# Mutating a minibinder against a firefly lipocalin-family protein

The target was the lipocalin/cytosolic fatty-acid binding domain-containing protein from Photinus pyralis.

Target sequence: MVQITGKYKLQKCENASEFTNAIGVPAHADKLSDPGLEVNVTLDGKVYTFDYGFTRFRVMLDQEWIEPLIACPVKLKNTAKLDGNTLTVSTTADDGRYGTRVYDFTQKGFVQTLTVMNVTAKRHFARVN

Starting binder sequence: MEELSEDAYEALYEIFLAIIMGTNLNEEDADEILREEMPDDPPEERRQALEYVREYLEERRRR

Predicted starting complex, target first:
Amino acid sequence: MVQITGKYKLQKCENASEFTNAIGVPAHADKLSDPGLEVNVTLDGKVYTFDYGFTRFRVMLDQEWIEPLIACPVKLKNTAKLDGNTLTVSTTADDGRYGTRVYDFTQKGFVQTLTVMNVTAKRHFARVN
Amino acid sequence: MEELSEDAYEALYEIFLAIIMGTNLNEEDADEILREEMPDDPPEERRQALEYVREYLEERRRR
């Protein structure tokens, strides 16, 4: 089992423009692919926290959670599982839209595969310390 | 008015989904997106949608 917790830095992003175009924010691929982006990953019980400083994303293993959207009538249901060194977060909107965030951890870092419907991007993170 | 047009709700969804998927949109980015997605909507409605984005970004920072 690779040590998942720790600090990582974004190295490169694949297909960022096509991905951001498909999800409705076409002029903002640079906001997905910033090579200076750092994340600190911590674990408390079954909850992973991905802390980017300006924001945090919580991933709860073996349970369903609702992402609290402000004012928006669409609800996003999330589940997460860890299988070996692969963390998979699955998201389903109540209107049928779906996506995943898959994190493949190695000793050197992780590759995050982002999918919304049938469009995929990859973000490559290298471990820092 | 608390209720927004369908265009506004879809624009909000796109912004929030982009943030959740790792696109580090700030308020200025969101304002640009709302202007593009709500071209025929009243300026008051766009301003309200932007206020919801601000609230979301604050909630994300606290979590």
């Amino acid at each position: 089992m690779v040590q998942i917790t720790g600090k990582y830095k974004l190295q490169k992003c694949e297909n960022a423009s096509e991905f951001t175009n498909a999800i409705g924010v076409p002029a903002h691929a640079d906001k997905l692919s910033d090579p200076g982006l750092e994340v600190n990953v911590t674990l408390d019980g079954k909850v992973y926290t991905f802390d980017y400083g300006f924001t945090r994303f919580r991933v709860m293993l073996d349970q369903e959670w609702i992402e609290p959207l402000i004012a928006c009538p669409v609800k996003l249901k999330n589940t997460a599982k860890l299988d070996g060194n692969t963390l998979t977060v699955s998201t389903t909107a109540d209107d049928g839209r779906y996506g995943t965030r898959v994190y493949d951890f190695t000793q050197k870092g992780f590759v995050q595969t982002l999918t919304v419907m049938n469009v995929t991007a990859k973000r490559h993170f290298a471990r820092v310390n | 008015m608390e209720e927004l047009s369908e265009d506004a709700y879809e624009a909000l969804y796109e912004i929030f989904l982009a943030i959740i998927m790792g696109t580090n949109l700030n308020e200025e980015d969101a304002d640009e997106i709302l202007r593009e997605e709500m071209p025929d909507d009243p300026p008051e409605e766009r301003r309200q949608a932007l206020e919801y984005v601000r609230e979301y970004l604050e909630e994300r920072r606290r979590r």

All structures and binding effects described here were computed, not measured.

## 1. Tyr13Ser and Arg60Lys

In the starting design, the first reference, binder Tyr13 on helix 1 lay against target Cys72, Val74, Leu76 and Arg97. Binder Arg60 on helix 3 touched target Phe57, hydrogen-bonded to the Arg56 backbone and formed a salt bridge with Glu67.

In the double variant, predicted binding was weaker than in the reference. Ser13 only grazed Cys72, while Lys60 kept Phe57 and the salt bridge but lost the backbone bond. Either loss could have mattered, and neither mutation was kept.

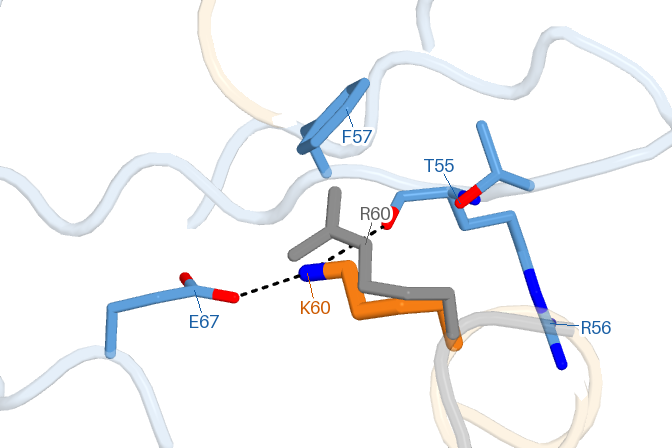
Arg60Lys is shown with the old side chain in gray, the new one in orange, and target Thr55, Arg56, Phe57 and Glu67 in blue. Dashes in these pictures mark polar contacts in a single prediction; the text goes by what most predictions agree on, which may be fewer bonds.

## 2. Glu32Arg

Binder Glu32, on helix 2, hydrogen-bonded to target His28. The prediction classed Glu32Arg as affinity-neutral, and the reference stood. Arginine also bonded to His28, plausibly because histidine can either donate or accept a hydrogen bond.

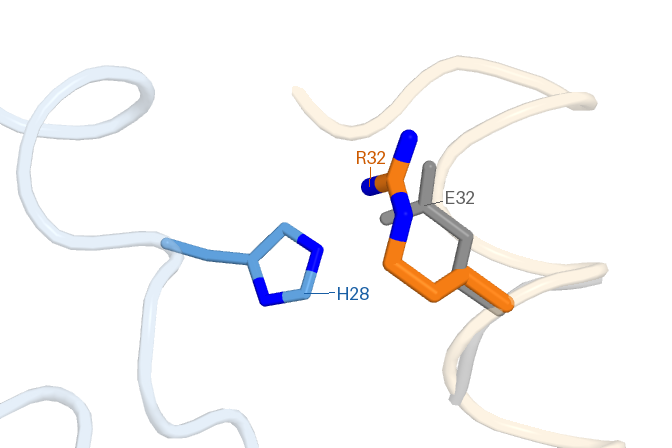
Glu32Arg is shown beside target His28.

## 3. Arg63Gln

The binder's C-terminal Arg63 made a salt bridge with target Glu67 and bonded through its backbone to target Arg56. In the Arg63Gln variant, predicted recognition of the target was intact, and the reference was unchanged. Glutamine merely brushed target Arg56, Phe57 and Arg58, so the terminal interactions appeared dispensable.

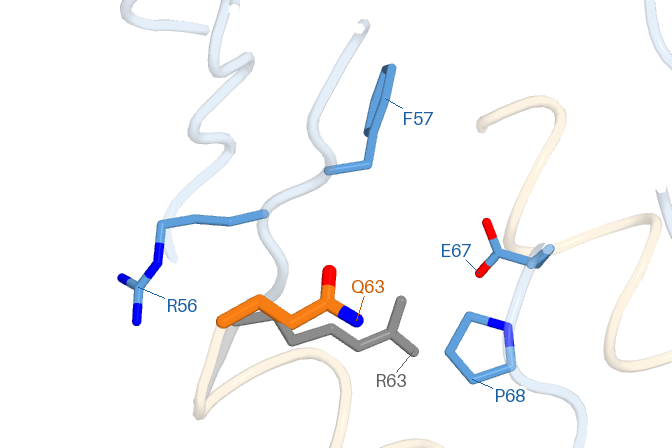
Arg63Gln is shown with target Arg56, Phe57, Glu67 and Pro68.

## 4. Glu10Lys

Binder Glu10, on helix 1, formed a salt bridge with target Arg97. Placed in the reference, Glu10Lys seemed inconsequential for predicted binding and was not kept. Lysine found no stable partner. Binder Met1 and Tyr9 gained contact with target Ala71, while binder Leu17 left target Val116. The salt bridge was probably worth little, or the new packing offset its loss.

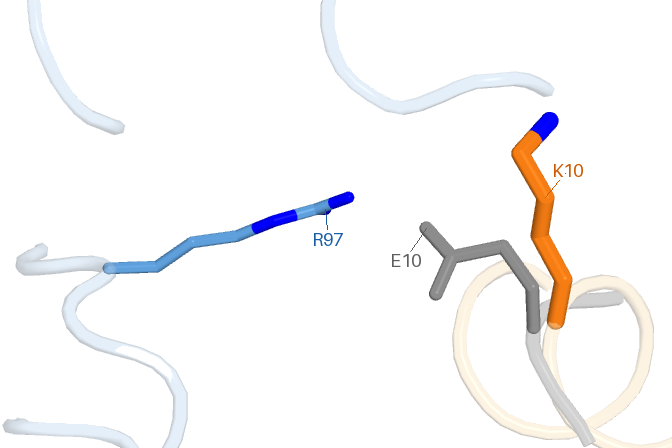
Glu10Lys is shown beside target Arg97.

## 5. Tyr52Gln

Binder Tyr52, on helix 3, rested against Ile70 and Ala71 in a target loop. Given Tyr52Gln, the binder was predicted to bind far worse, and the mutation was dropped. The complex could not be modelled reliably, leaving no new contacts to inspect. The aromatic ring may have supported that nonpolar loop, the binder's own fold, or both.

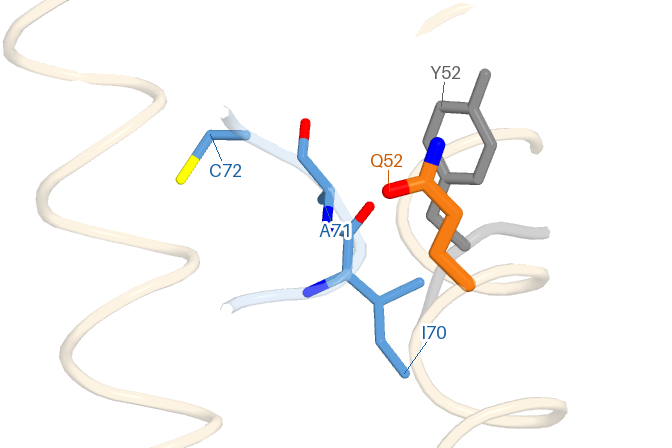
Tyr52Gln is shown with target Ile70, Ala71 and Cys72.

## 6. Glu59Tyr

Binder Glu59, on helix 3, scarcely reached target Ile70. The Glu59Tyr variant probably bound about equally, by prediction, so the reference stayed. The new ring settled against target Pro68, but extra packing at this apparently peripheral spot brought no evident benefit.

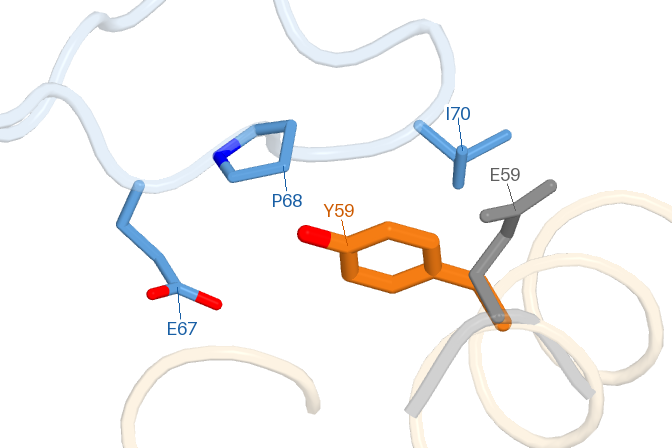
Glu59Tyr is shown with target Glu67, Pro68 and Ile70.

## 7. Tyr9Pro and Tyr13Asp

On binder helix 1, Tyr9 covered target Pro73, and Tyr13 met target Cys72, Val74, Leu76 and Arg97. In this variant, the computed association was far weaker than in the reference, and both mutations were discarded.

No trustworthy binding geometry emerged. Proline can disrupt a helix, and aspartate would bring a charge to a largely hydrophobic patch. Both were plausible causes, but their effects could not be separated.

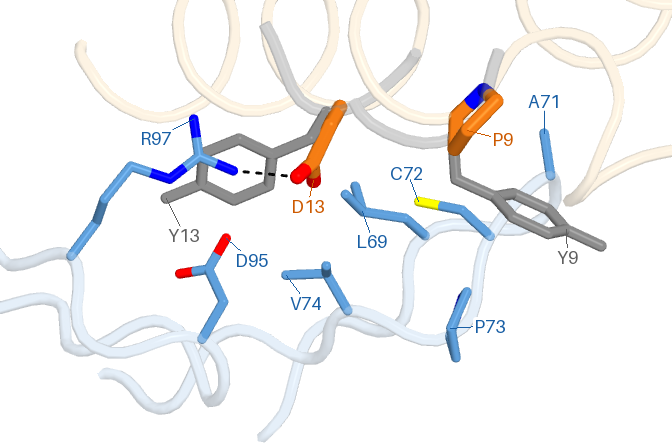
Tyr9Pro and Tyr13Asp are shown with target residues including Cys72, Pro73, Val74 and Arg97.

## 8. Tyr56Glu

Binder Tyr56, on helix 3, hydrogen-bonded to target Glu67 and leaned on Leu69 and Ile70. In the Tyr56Glu variant, modelled recognition was poorer, so tyrosine stayed.

Glutamate touched Ile70 and bonded to its backbone, but gave up Glu67 and Leu69. Binder Phe16 and Glu55 also lost Ile70, and binder Arg60 lost its bond to the target Arg56 backbone. Tyrosine likely suited the site by offering a ring to the loop and a hydrogen-bond donor to the acid.

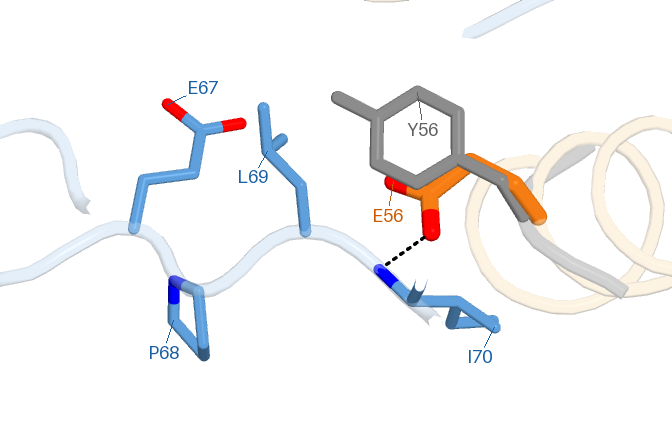
Tyr56Glu is shown with target Glu67, Pro68, Leu69 and Ile70.

## 9. Ile20Thr and Met21Arg

At the end of binder helix 1, Ile20 touched target Glu67 and bonded through its backbone to Arg101. Binder Met21 sat among target Phe19, Arg101, Leu114 and Val116. The pair was predicted to be affinity-reducing and was set aside.

Thr20 kept only the backbone bond. Arg21 lost Leu114 and Val116 and put a positive charge near Arg101, while binder Tyr56 let go of target Glu67 and Leu69. Repulsion and lost hydrophobic contact were reasonable explanations, though neither mutation was tested alone.

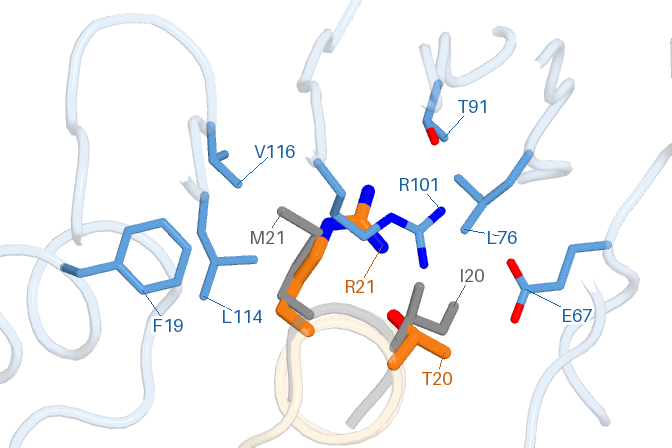
Ile20Thr and Met21Arg are shown with target residues including Phe19, Glu67, Arg101, Leu114 and Val116.

## 10. Glu55Asp

Binder Glu55, on helix 3, lay alongside target Ile70. Introduced into the reference, Glu55Asp seemed to leave predicted binding as it was, and it was not adopted. The shorter side chain hardly reached Ile70, suggesting that this contact contributed little.

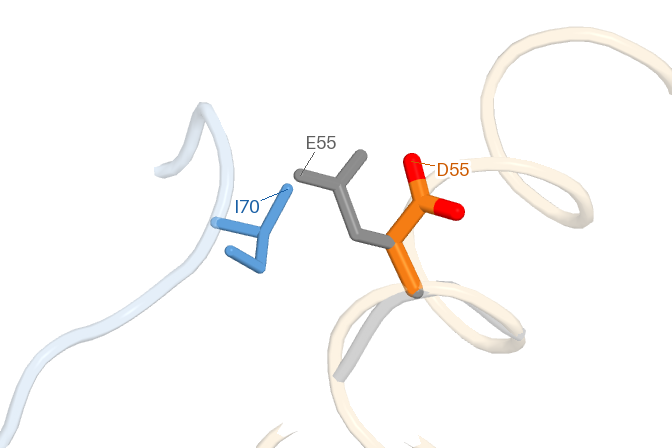
Glu55Asp is shown beside target Ile70.

## 11. Ile20Trp

Binder Ile20 met target Glu67 with its side chain and target Arg101 with its backbone. With Ile20Trp, the binder was expected to bind worse, and the reference held.

Tryptophan kept the backbone bond, contacted target Phe57, Glu67, Leu76 and Asn78, and hydrogen-bonded to Asn78 and Thr91. Further along the helix, binder Tyr13 traded target Cys72 for Leu69 and Asp95, binder Tyr9 lost target Pro73, and binder Glu10 lost its salt bridge. The bulky ring may have won its contacts at the cost of how the helix sat.

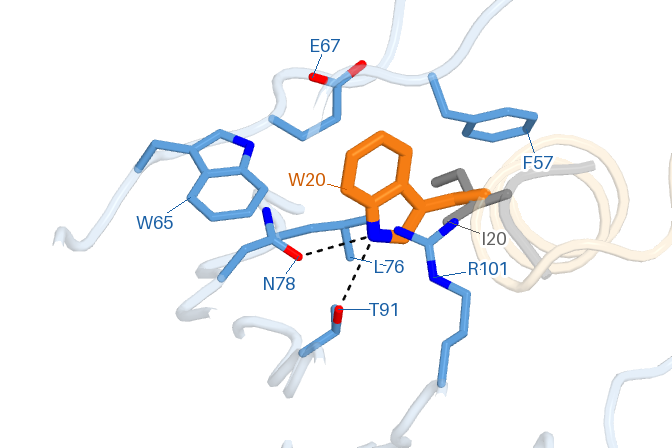
Ile20Trp is shown with target residues including Phe57, Glu67, Leu76, Asn78 and Thr91.

## 12. Asn24Gln

Binder Asn24, in the loop after helix 1, touched target Phe54 and shared a backbone-to-backbone hydrogen bond with target Lys31. In the Asn24Gln variant, predicted binding was about as strong as in the reference, which was retained. Glutamine preserved both interactions and also reached the target's Leu37 and Tyr52. The backbone bond perhaps mattered more than side-chain length.

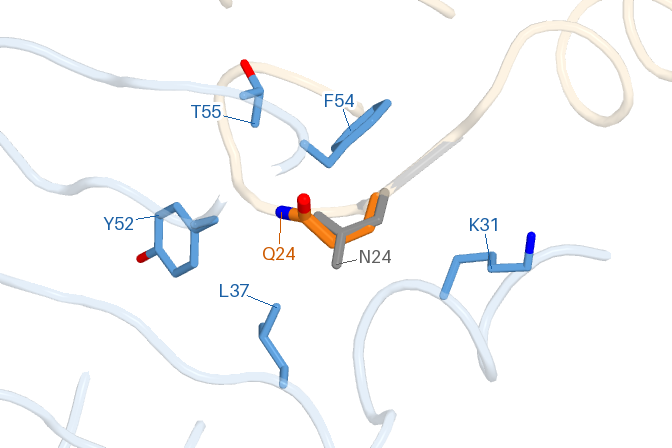
Asn24Gln is shown with target Lys31, Leu37, Tyr52, Phe54 and Thr55.

## 13. Tyr13Trp and Asp29Tyr

Binder Tyr13 occupied the patch formed by target Cys72, Val74, Leu76 and Arg97. Binder Asp29, on helix 2, touched target His28 and made a salt bridge with Lys31. In this variant, predicted recognition was far poorer, and neither mutation went forward.

Trp13 exchanged Cys72 for target Leu69. Tyr29 still touched Lys31 but lost the salt bridge and His28, and binder Glu32 lost its bond to His28 too. A loosened helix 2 or crowding at position 13 could have contributed, though the contacts did not fully explain so large a drop.

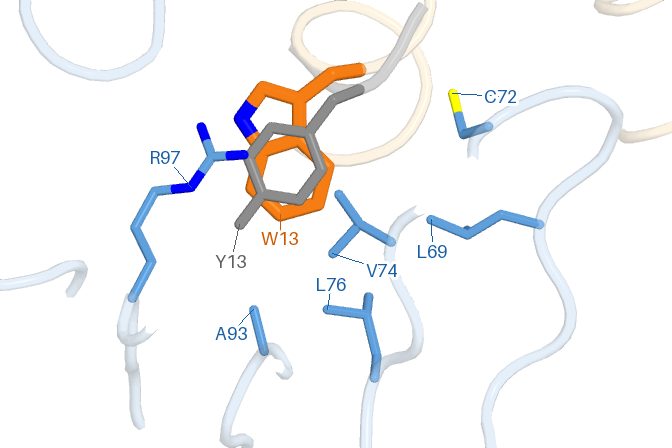
Tyr13Trp is shown with target Leu69, Cys72, Val74, Leu76, Ala93 and Arg97.

## 14. Arg61Leu

Binder Arg61, late in helix 3, made only glancing contact with target Phe54, Thr55 and Arg56. The prediction classed Arg61Leu as strongly affinity-reducing, so arginine stayed. The variant could not be placed on the target with any certainty, and the sparse original contacts did not explain why.

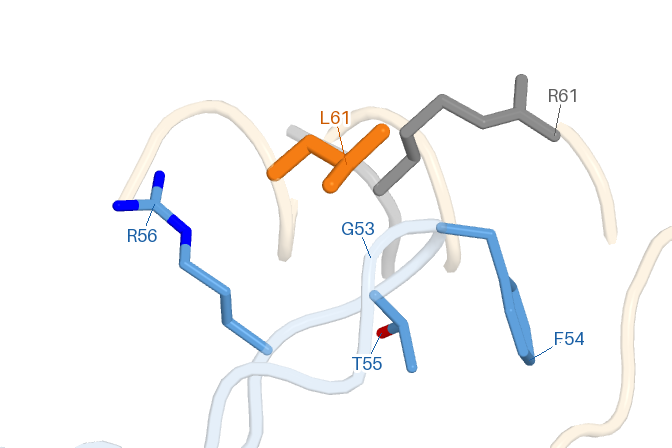
Arg61Leu is shown with target Gly53, Phe54, Thr55 and Arg56.

## 15. Thr23Val and Arg63Gln

Binder Thr23, in the loop after helix 1, nestled against target Lys31 and Leu32, while binder Arg63 engaged target Arg56 and Glu67. In this variant, predicted recognition was better, and it became the reference with both mutations.

Val23 kept the same neighbours, Gln63 retained the backbone bond to Arg56 without the salt bridge, and binder Leu25 lost target Lys31. Arg63Gln alone had been neutral, which pointed to Thr23Val or to the combination. Valine has a methyl in place of threonine's hydroxyl, and may have better matched Leu32 and the aliphatic stem of Lys31.

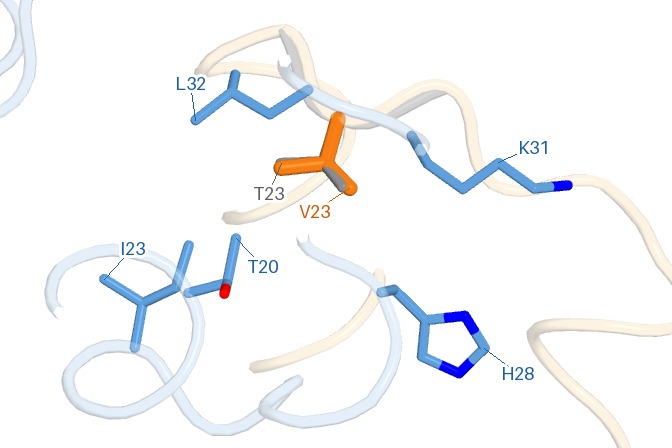
Thr23Val is shown with target Thr20, Ile23, His28, Lys31 and Leu32.

## 16. Tyr9Met and Met21Leu

Binder Tyr9 rested on target Pro73, and binder Met21 reached target Phe19, Arg101, Leu114 and Val116. Placed in the new reference, the two mutations seemed unfavorable to predicted binding and were left behind.

Met9 still touched Pro73, Leu21 swapped Leu114 for target Ile23, and binder Phe16 lost target Cys72. Hydrophobicity alone was apparently not enough: the flat ring at position 9, the flexible chain at 21, or both may have fitted better.

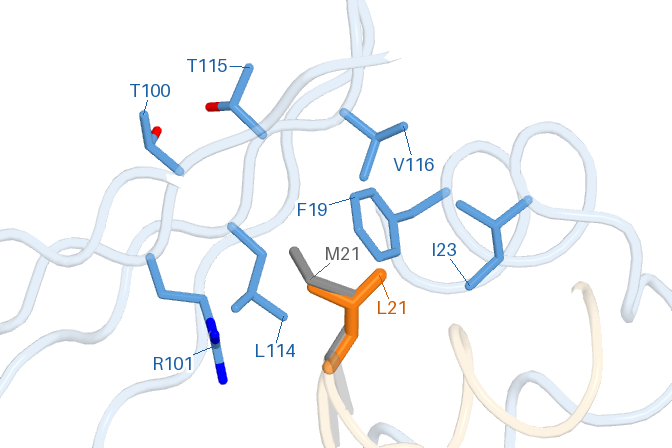
Met21Leu is shown with target residues including Phe19, Ile23, Arg101, Leu114 and Val116.

## 17. Ile20Gln

Binder Ile20 held a nonpolar side chain against target Glu67, with only its backbone bonded to target Arg101. Given Ile20Gln, the binder was predicted to bind better, and this variant became the reference.

Glutamine kept the backbone bond, lay against target Glu67 and Leu76, and hydrogen-bonded to Glu67, Asn78, Thr91 and Arg101. Elsewhere, binder Leu4 gained target Pro73 and binder Tyr9 gained Val74. Binder Tyr13 lost target Cys72, binder Phe16 lost Leu69 and Ile70, and binder Glu10 approached the like-charged target Asp95.

The site seemed to favor a slender polar side chain with some reach. Tryptophan had also bonded to Asn78 and Thr91 but was probably too bulky, while threonine, tried only alongside Met21Arg, had made no side-chain bonds to the target.

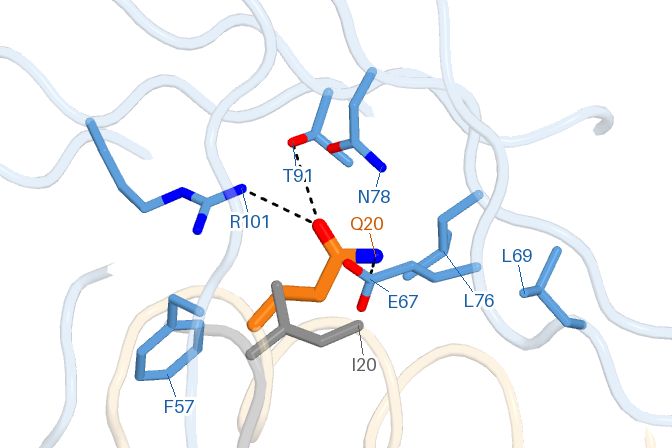
Ile20Gln is shown with target residues including Glu67, Leu76, Asn78, Thr91 and Arg101.

## The final design and what the predictions favored

The best design carried Ile20Gln, Thr23Val and Arg63Gln. It was predicted to bind better than the starting design, and its interface was modelled with confidence.

Final binder sequence: MEELSEDAYEALYEIFLAIQMGVNLNEEDADEILREEMPDDPPEERRQALEYVREYLEERRRQ

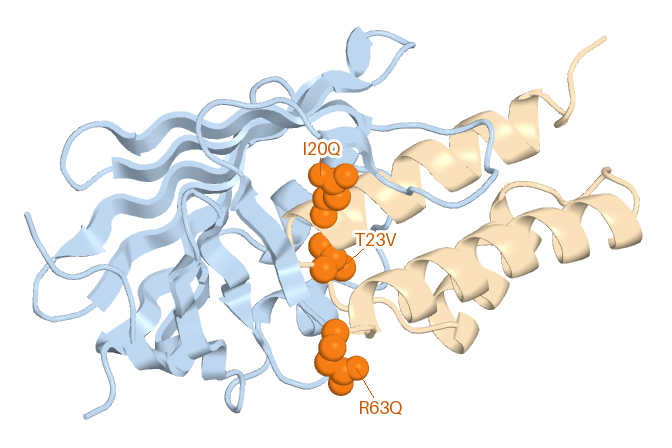
The whole final complex is shown with the target in pale blue, the binder in pale orange and the side chains that differ from the start as orange spheres.

The predictions favored a polar anchor flanked by hydrophobic contacts. Glutamine at binder position 20 complemented target Glu67, Asn78, Thr91 and Arg101. Next to it, methionine at 21 lay against target Phe19 and Val116, and a small nonpolar valine at 23 met target Lys31 and Leu32.

Along the target stretch from Glu67 to Leu76, they favored aromatic side chains. Single mutations supported keeping binder Tyr52 and Tyr56, as well as Arg61 despite its few contacts. The case for binder Tyr9, Tyr13, Met21 and the salt-bridging Asp29 rested on paired mutations and was less certain. Binder positions 10, 24, 32, 55, 59 and 63 each tolerated the one substitution tried.

The changes to avoid, by these predictions, were trading the interface tyrosines for smaller polar or acidic residues, putting a bulky ring at position 20, replacing Arg61 with leucine, and probably placing proline in helix 1 or a positive charge beside target Arg101. Added contacts did not reliably help, and matching a side chain's size and polarity to its site appeared to count for more.